Mutating a minibinder against an ArnR1-like winged helix-turn-helix protein

The target is an ArnR1-like winged helix-turn-helix domain-containing protein from Nitrososphaerota.

Target sequence, possibly a single domain of the protein: MEKKVSVDIKEIDAVSWQVVERILLIFYEQGSLKKSQIAMKSGLKYTTCMRYLKWLNEKMDFIAFELSSDNRQIQSIQLTSQGISFCKNKIFEKYNVDVKKNNGQLFA

Starting binder: MELSEEELEAIDDFIMEEAFGNASEEVYERAKRYKARIDRYFEENGFDPNDPLDRRLQILKNRMSFFMRMYEEEQQ

Predicted starting complex, target first:
Amino acid sequence: MEKKVSVDIKEIDAVSWQVVERILLIFYEQGSLKKSQIAMKSGLKYTTCMRYLKWLNEKMDFIAFELSSDNRQIQSIQLTSQGISFCKNKIFEKYNVDVKKNNGQLFA
Amino acid sequence: MELSEEELEAIDDFIMEEAFGNASEEVYERAKRYKARIDRYFEENGFDPNDPLDRRLQILKNRMSFFMRMYEEEQQ
């Protein structure tokens, strides 16, 4: 049995880094969300958002789907531990705009 | 060829902590080598989408491919 059926969306070769960060940060702040909620909060068209969510789940393992009891519907979506780590690394350490850049002036 | 849990954690820490946070040519070339090692593992052992190890290795490869593309775009 071949797994080609799982590719119902053409592979995203032009994934926008900014869109990825925006989606992940929304989950980081809000926690668990439904598909319609993340699409609305992200400002993406529903189908575009679903393509990003599929990519983030299948290719990156940055989000996880919680399925309904019959396993047929996505009930909610949340960050994986790797998704959380990505958000922390990109927001707090990489941009160097917080107190850590001030050497020895650590408040947190 | 066999990949230990310790090696897998080291590769994951590299991509998540070092590469995404400290892009450089040295880091890029190391990502390339890790990706190639995973490719060789799959060539020798095949890929089973139901095997948790194989899925984890594919994820690591995907993260490295994404990092490498971002780095290449920044060099333009």

Every structure and binding effect described here is computed, and none is measured.

1. Q: What does A19G, in the binder's first helix, do to the starting design?

A: The candidate is predicted to bind more tightly and becomes the current lead. Neither alanine nor glycine makes lasting contact with the target here, so the interface offers no explanation. Removing the methyl group may let the helix settle differently.

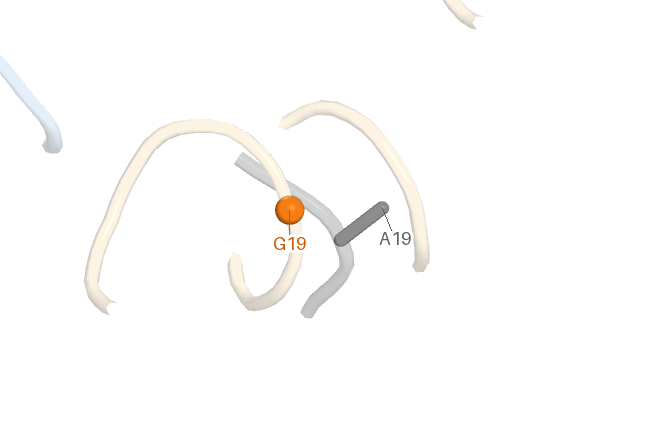
A19G with no target residue close enough to draw; in the close-ups, old side chains are gray, new ones orange and target residues blue. The close-ups each come from a single predicted structure, whose polar contacts are dashed; the text counts only contacts that most of the models share.

2. Q: What happens when D12N in helix 1 is combined with Q58E in helix 3?

A: Predicted binding is tighter, and both mutations enter the current lead. The binder's N12 keeps the hydrogen bond that aspartate made to target Q82, now without a negative charge. Its E58 forms a salt bridge with target K59, where glutamine had no regular partner. That pairing could help, but the mutations arrive together, so neither can be given the credit.

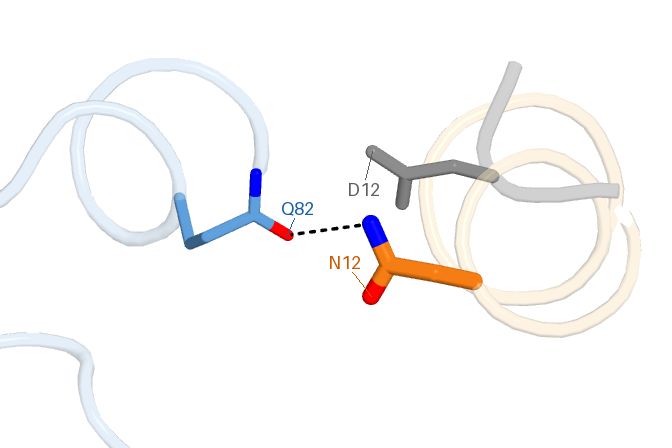
D12N beside target Q82.

3. Q: How does the binder fare with F47K in a loop and R63Q in helix 3?

A: It is predicted to bind more weakly, and the current lead stands. Neither residue at binder position 47 holds a contact. Q63 still hydrogen-bonds to the backbone of target M60 and rests against M60 and F62, but lacks arginine's salt bridge to target D61 and its contacts with Q82. The binder shifts, its M16 leaves target F62 and F86, and its E58 parts from target K59. Either mutation could contribute.

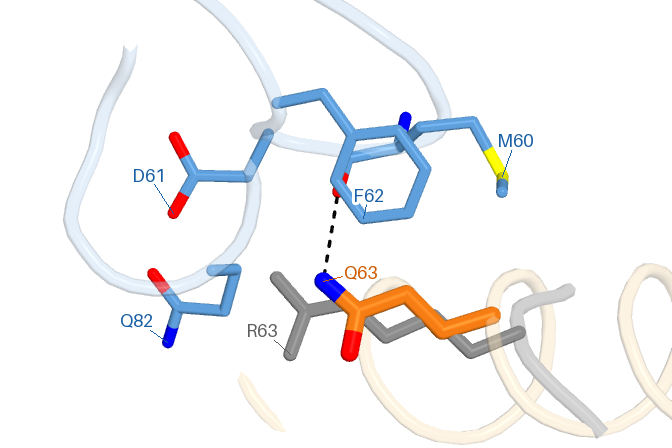
R63Q with target M60, D61, F62 and Q82.

4. Q: What follows from reversing a charge in helix 3 with E74R?

A: Predicted binding is about the same, so the current lead keeps E74. That glutamate lies near the like-charged target E93. Arginine makes a salt bridge with E93 but comes close to the positive target K90. With both charges on this patch, the attraction and repulsion may cancel.

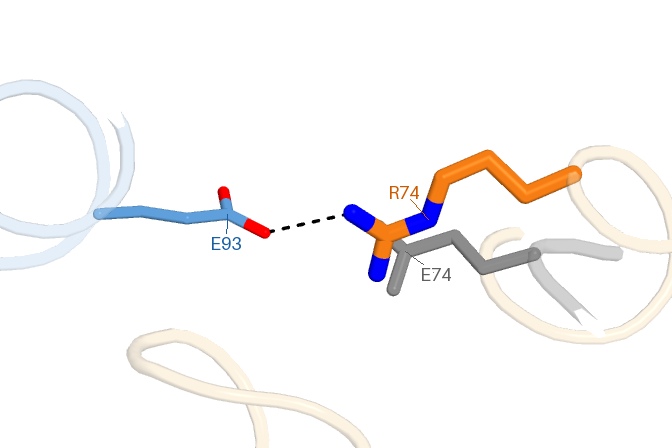
E74R beside target E93.

5. Q: What is the effect of N12L in helix 1?

A: This candidate is predicted to bind far more weakly and is set aside. Leucine cannot make asparagine's hydrogen bond to target Q82, and it finds no other partner. Since aspartate and asparagine both make that bond, the position appears to need a polar side chain.

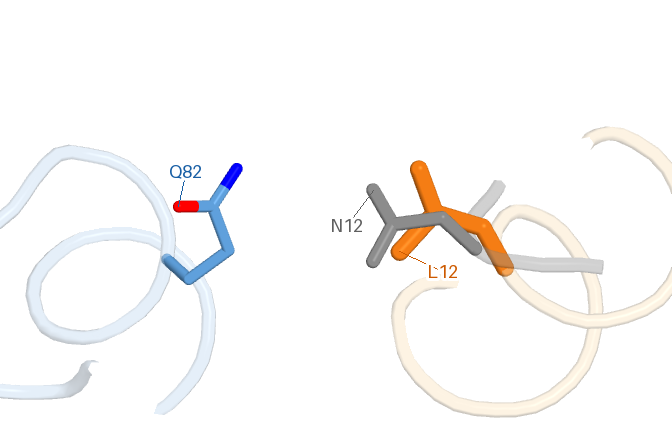
N12L beside target Q82.

6. Q: How does R63V, in helix 3, compare with the current lead?

A: Far weaker binding is predicted, and R63 stays. Valine touches only target M60, giving up the backbone hydrogen bond there, the D61 salt bridge and the contacts with F62 and Q82. Elsewhere, binder N12 loses its bond to target Q82, binder M16 leaves target F62, and binder N62 stops leaning on target K59. Arginine's reach and charged tip seem to organize the surrounding interface.

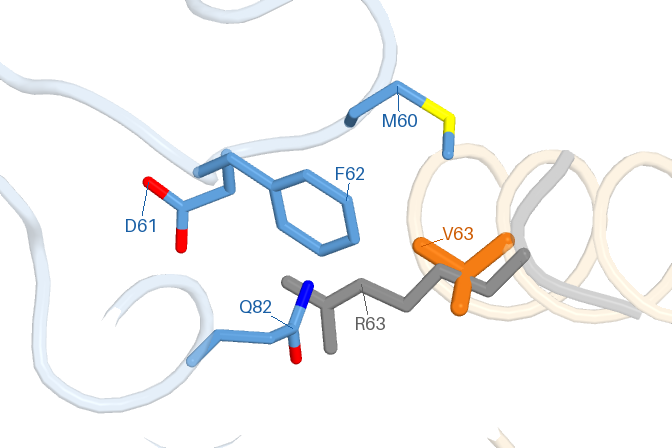
R63V with target M60, D61, F62 and Q82.

7. Q: And what does R63F do at the same position?

A: It too is predicted to bind far more weakly, and is dropped. The candidate cannot be placed reliably on the target, so there are no new contacts to interpret. A phenyl ring offers bulk but cannot supply arginine's hydrogen bonds or pair with target D61, which suggests that size alone is insufficient.

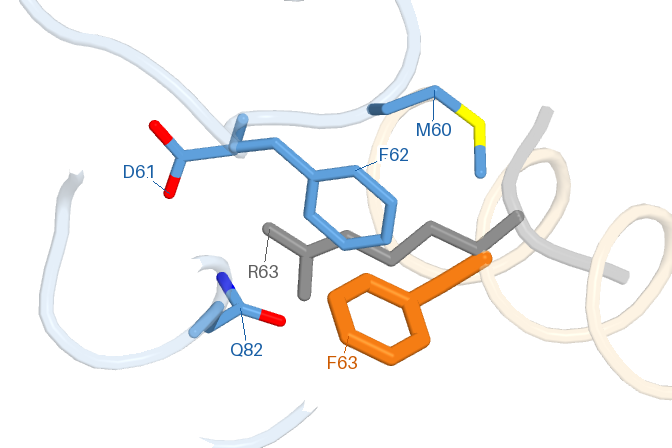
R63F with target M60, D61, F62 and Q82.

8. Q: What comes of F66Q, also in helix 3?

A: Predicted binding becomes far weaker, so the current lead retains F66. Its ring lies against target W17, V20, M60 and F86. Glutamine keeps W17 and M60 and reaches W55, but loses V20 and F86. The binder moves, bringing its F20 onto target W17. A polar amide is probably a poor substitute for a ring on this hydrophobic surface.

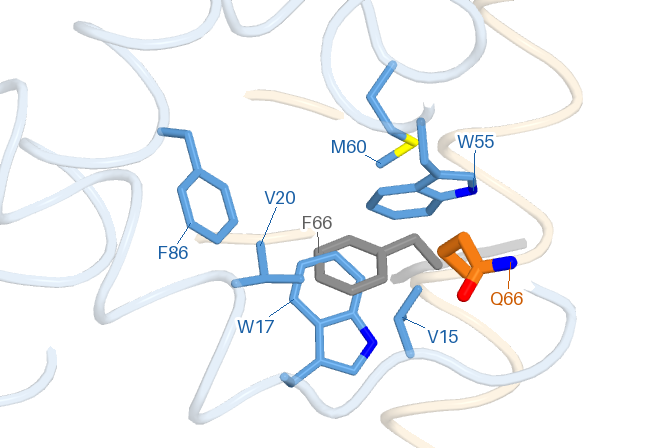
F66Q with target V15, W17, V20, W55, M60 and F86.

9. Q: What happens with G21E in helix 1 alongside F47V in the loop?

A: The pair is predicted to bind far more weakly, and neither mutation is kept. In the current lead, G21 only grazes target N89 and E93, while F47 has no persistent contact. The candidate has no trustworthy placement. A glutamate might crowd N89 or repel E93, but its effect cannot be separated from the loop mutation's.

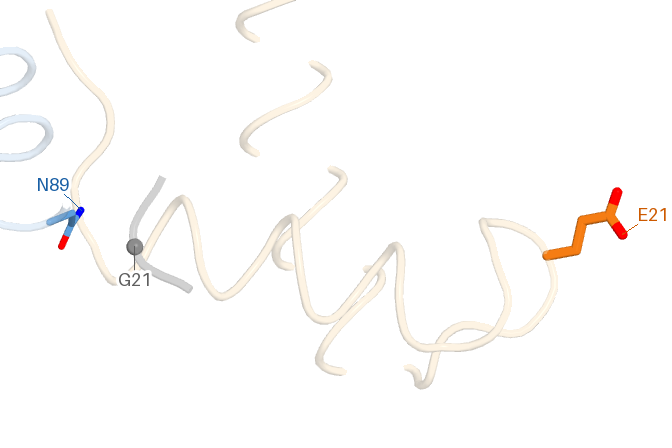
G21E near target N89, with the candidate overlaid on the earlier design's pose.

10. Q: What does adding a hydroxyl group through F20Y, in helix 1, do?

A: Predicted binding is essentially unchanged, and F20 remains. Phenylalanine sits against target F86, while tyrosine touches both F86 and F62. Either ring seems to suit these aromatic neighbors, and the added contact brings no evident advantage.

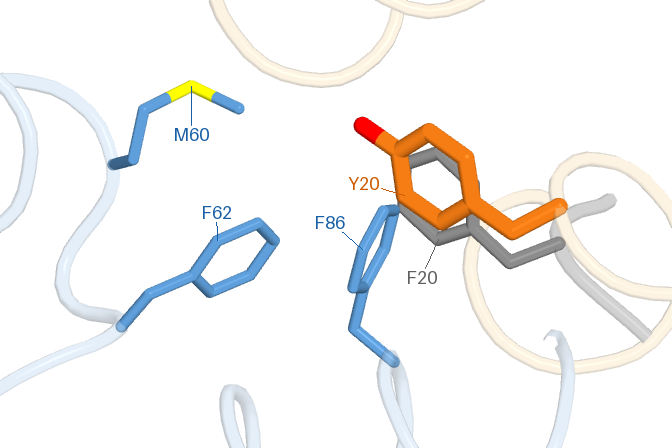
F20Y with target M60, F62 and F86.

11. Q: How do R63I and R69H, both in helix 3, work out together?

A: The candidate is predicted to bind far more weakly, leaving the current lead in place. No dependable complex emerges. Isoleucine cannot reproduce R63's polar bonds to target M60, D61 and Q82, and a mostly neutral histidine is ill suited to R69's salt bridge with target D13. The earlier results at position 63 make R63I a plausible cause, leaving the effect of R69H unknown.

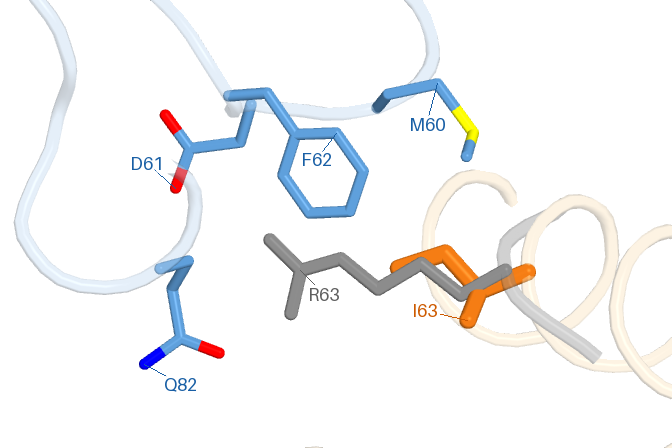
R63I with target M60, D61, F62 and Q82, with the candidate overlaid on the earlier design's pose.

12. Q: What does R69K do on its own?

A: This candidate is predicted to bind more tightly and takes over as the current lead. Arginine forms a salt bridge with target D13, whereas lysine lies against target I12. Lysine's hydrocarbon stem may fit that nonpolar neighbor well. An exposed salt bridge competes with water, so losing one need not be costly.

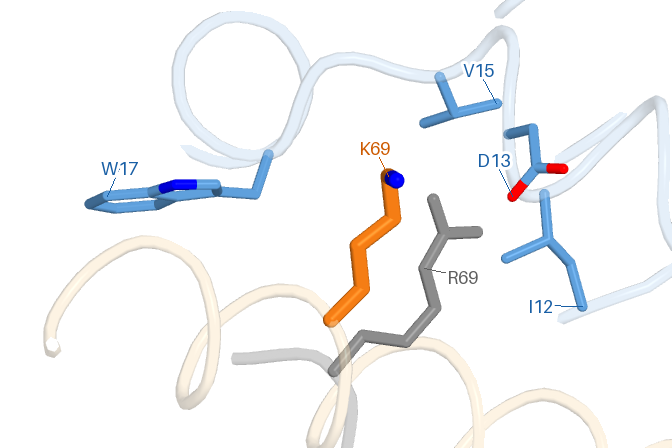
R69K with target I12, D13, V15 and W17.

13. Q: What happens when the loop mutation F47V is made alone?

A: Predicted binding is far weaker, with no reliable placement on the target, so F47 stays. In the current lead its ring merely brushes target K3 and S6, which hardly explains so large an effect. It may instead support the binder's own shape. F47V could therefore account for candidate 9, without telling us what G21E does.

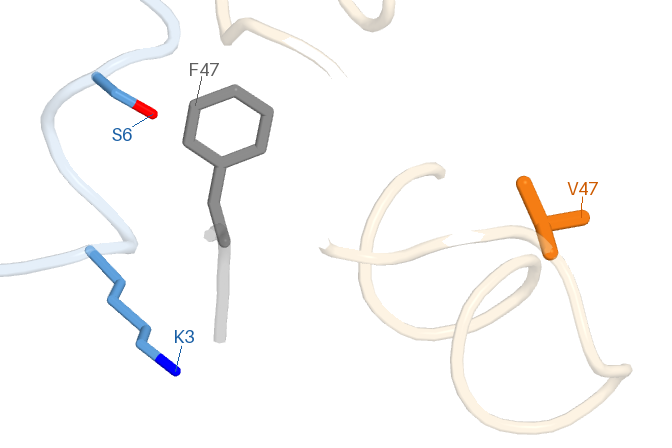
F47V near target K3 and S6, with the candidate overlaid on the earlier design's pose.

14. Q: How does the binder respond to F14L in helix 1?

A: It is predicted to bind more weakly, and the mutation is discarded. Neither side chain engages the target consistently, and binder F20 even gains a backbone hydrogen bond to target K90. The contacts do not explain the decline; a smaller side chain may alter the packing within the binder.

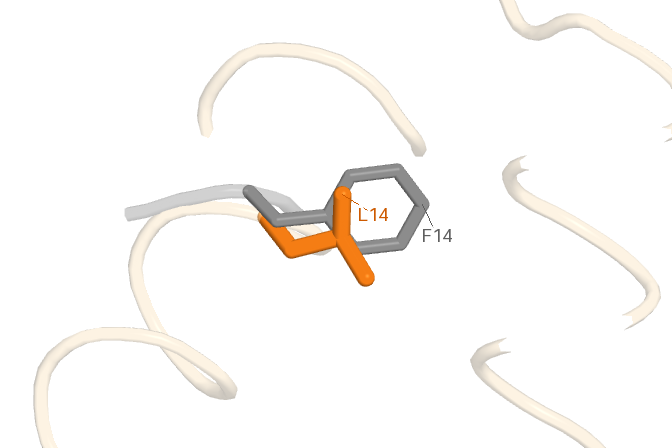
F14L, with no target residue close enough to draw.

15. Q: What is the result of I59Q in helix 3?

A: Weaker binding is predicted, so the current lead keeps I59. Isoleucine nestles against target K59, M60 and D61, while glutamine retains only D61. Binder M16 also loses touch with target Q82. Although this stretch of the target carries charges, its methionine and lysine stem seem to favor a nonpolar partner.

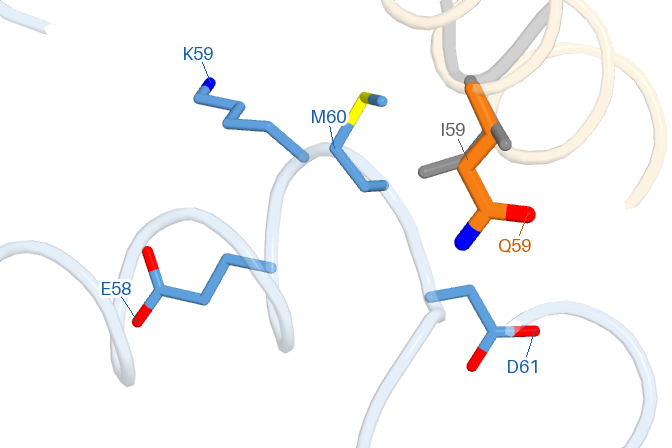
I59Q with target E58, K59, M60 and D61.

16. Q: What do R30I and D39K, both in helix 2, do together?

A: They yield a candidate predicted to bind far more weakly, and it is not carried forward. Neither position has a stable target contact before or after. Yet the binder shifts, separating its M16 from target S85, its I59 from target K59 and its R63 from target F62. An indirect effect on the helices is possible, but cannot be assigned to either mutation.

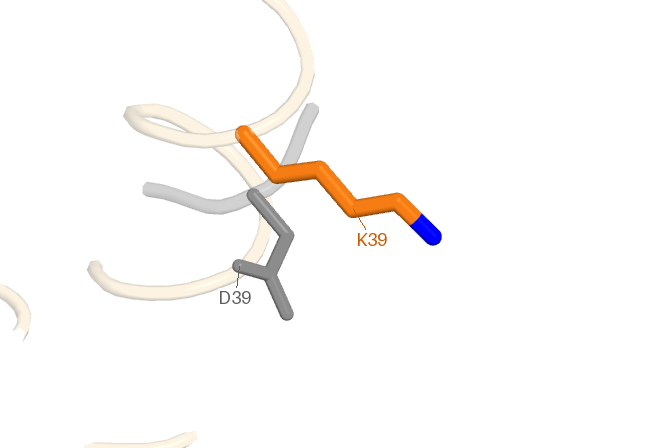
D39K, with no target residue close enough to draw.

17. Q: What happens when F47L in the loop accompanies F66V in helix 3?

A: The combination is predicted to bind far more weakly, and the current lead holds. L47 lacks phenylalanine's faint contact with target K3 and S6. V66 keeps target W55 and M60 and picks up I12, but loses W17 and V20. The binder repositions, and its I59 leaves target K59. Valine may be too small for this hydrophobic patch, although the loop mutation could also be responsible.

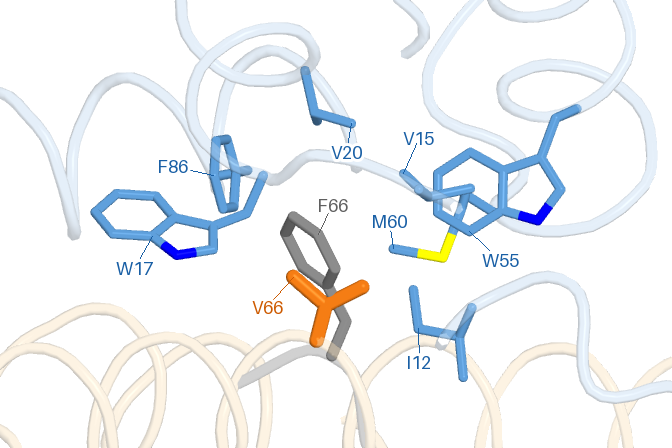
F66V with target I12, V15, W17, V20, W55, M60 and F86.

The best design overall is candidate 12, carrying D12N, A19G, Q58E and R69K. It is predicted to bind far more tightly than the starting binder, with a confidently modelled interface.

Final binder: MELSEEELEAINDFIMEEGFGNASEEVYERAKRYKARIDRYFEENGFDPNDPLDRRLEILKNRMSFFMKMYEEEQQ

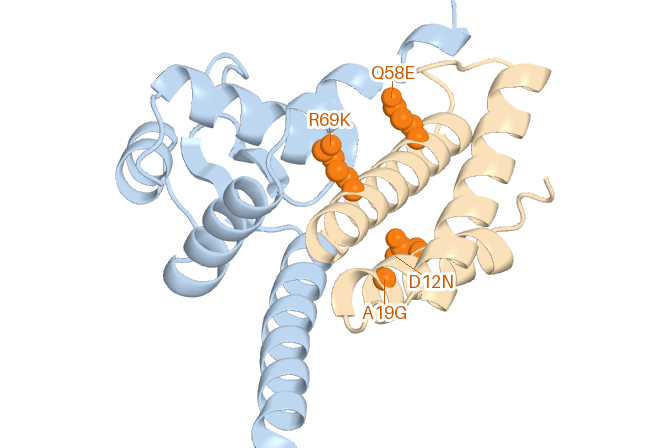
The final complex, with the target pale blue, the binder pale orange and side chains that differ from the start as orange spheres.

What does this target want from a binder? The predictions favor arginine at binder position 63, where it bonds to the target's M60 backbone, D61 and Q82 while lying against F62. They also favor hydrophobic side chains around it: F66 on target W17, V20, W55 and M60, I59 along target K59 to D61, and phenylalanine or tyrosine at position 20 against target F62 and F86. Binder M16 and M70 extend this nonpolar surface, though neither is tested by mutation.

At the edges, the predictions favor a polar residue such as N12 facing target Q82, and lysine over arginine at position 69, beside target I12. Binder E58 pairs with target K59, but its separate value is unknown, and either charge serves at position 74. Glycine is preferred to alanine at position 19 for reasons the contacts leave open.

The predictions argue against nonpolar replacements at binder positions 12 and 63, and against glutamine at 59 or 66. They also discourage shrinking F14 or F47, which seem to matter despite having little or no contact with the target.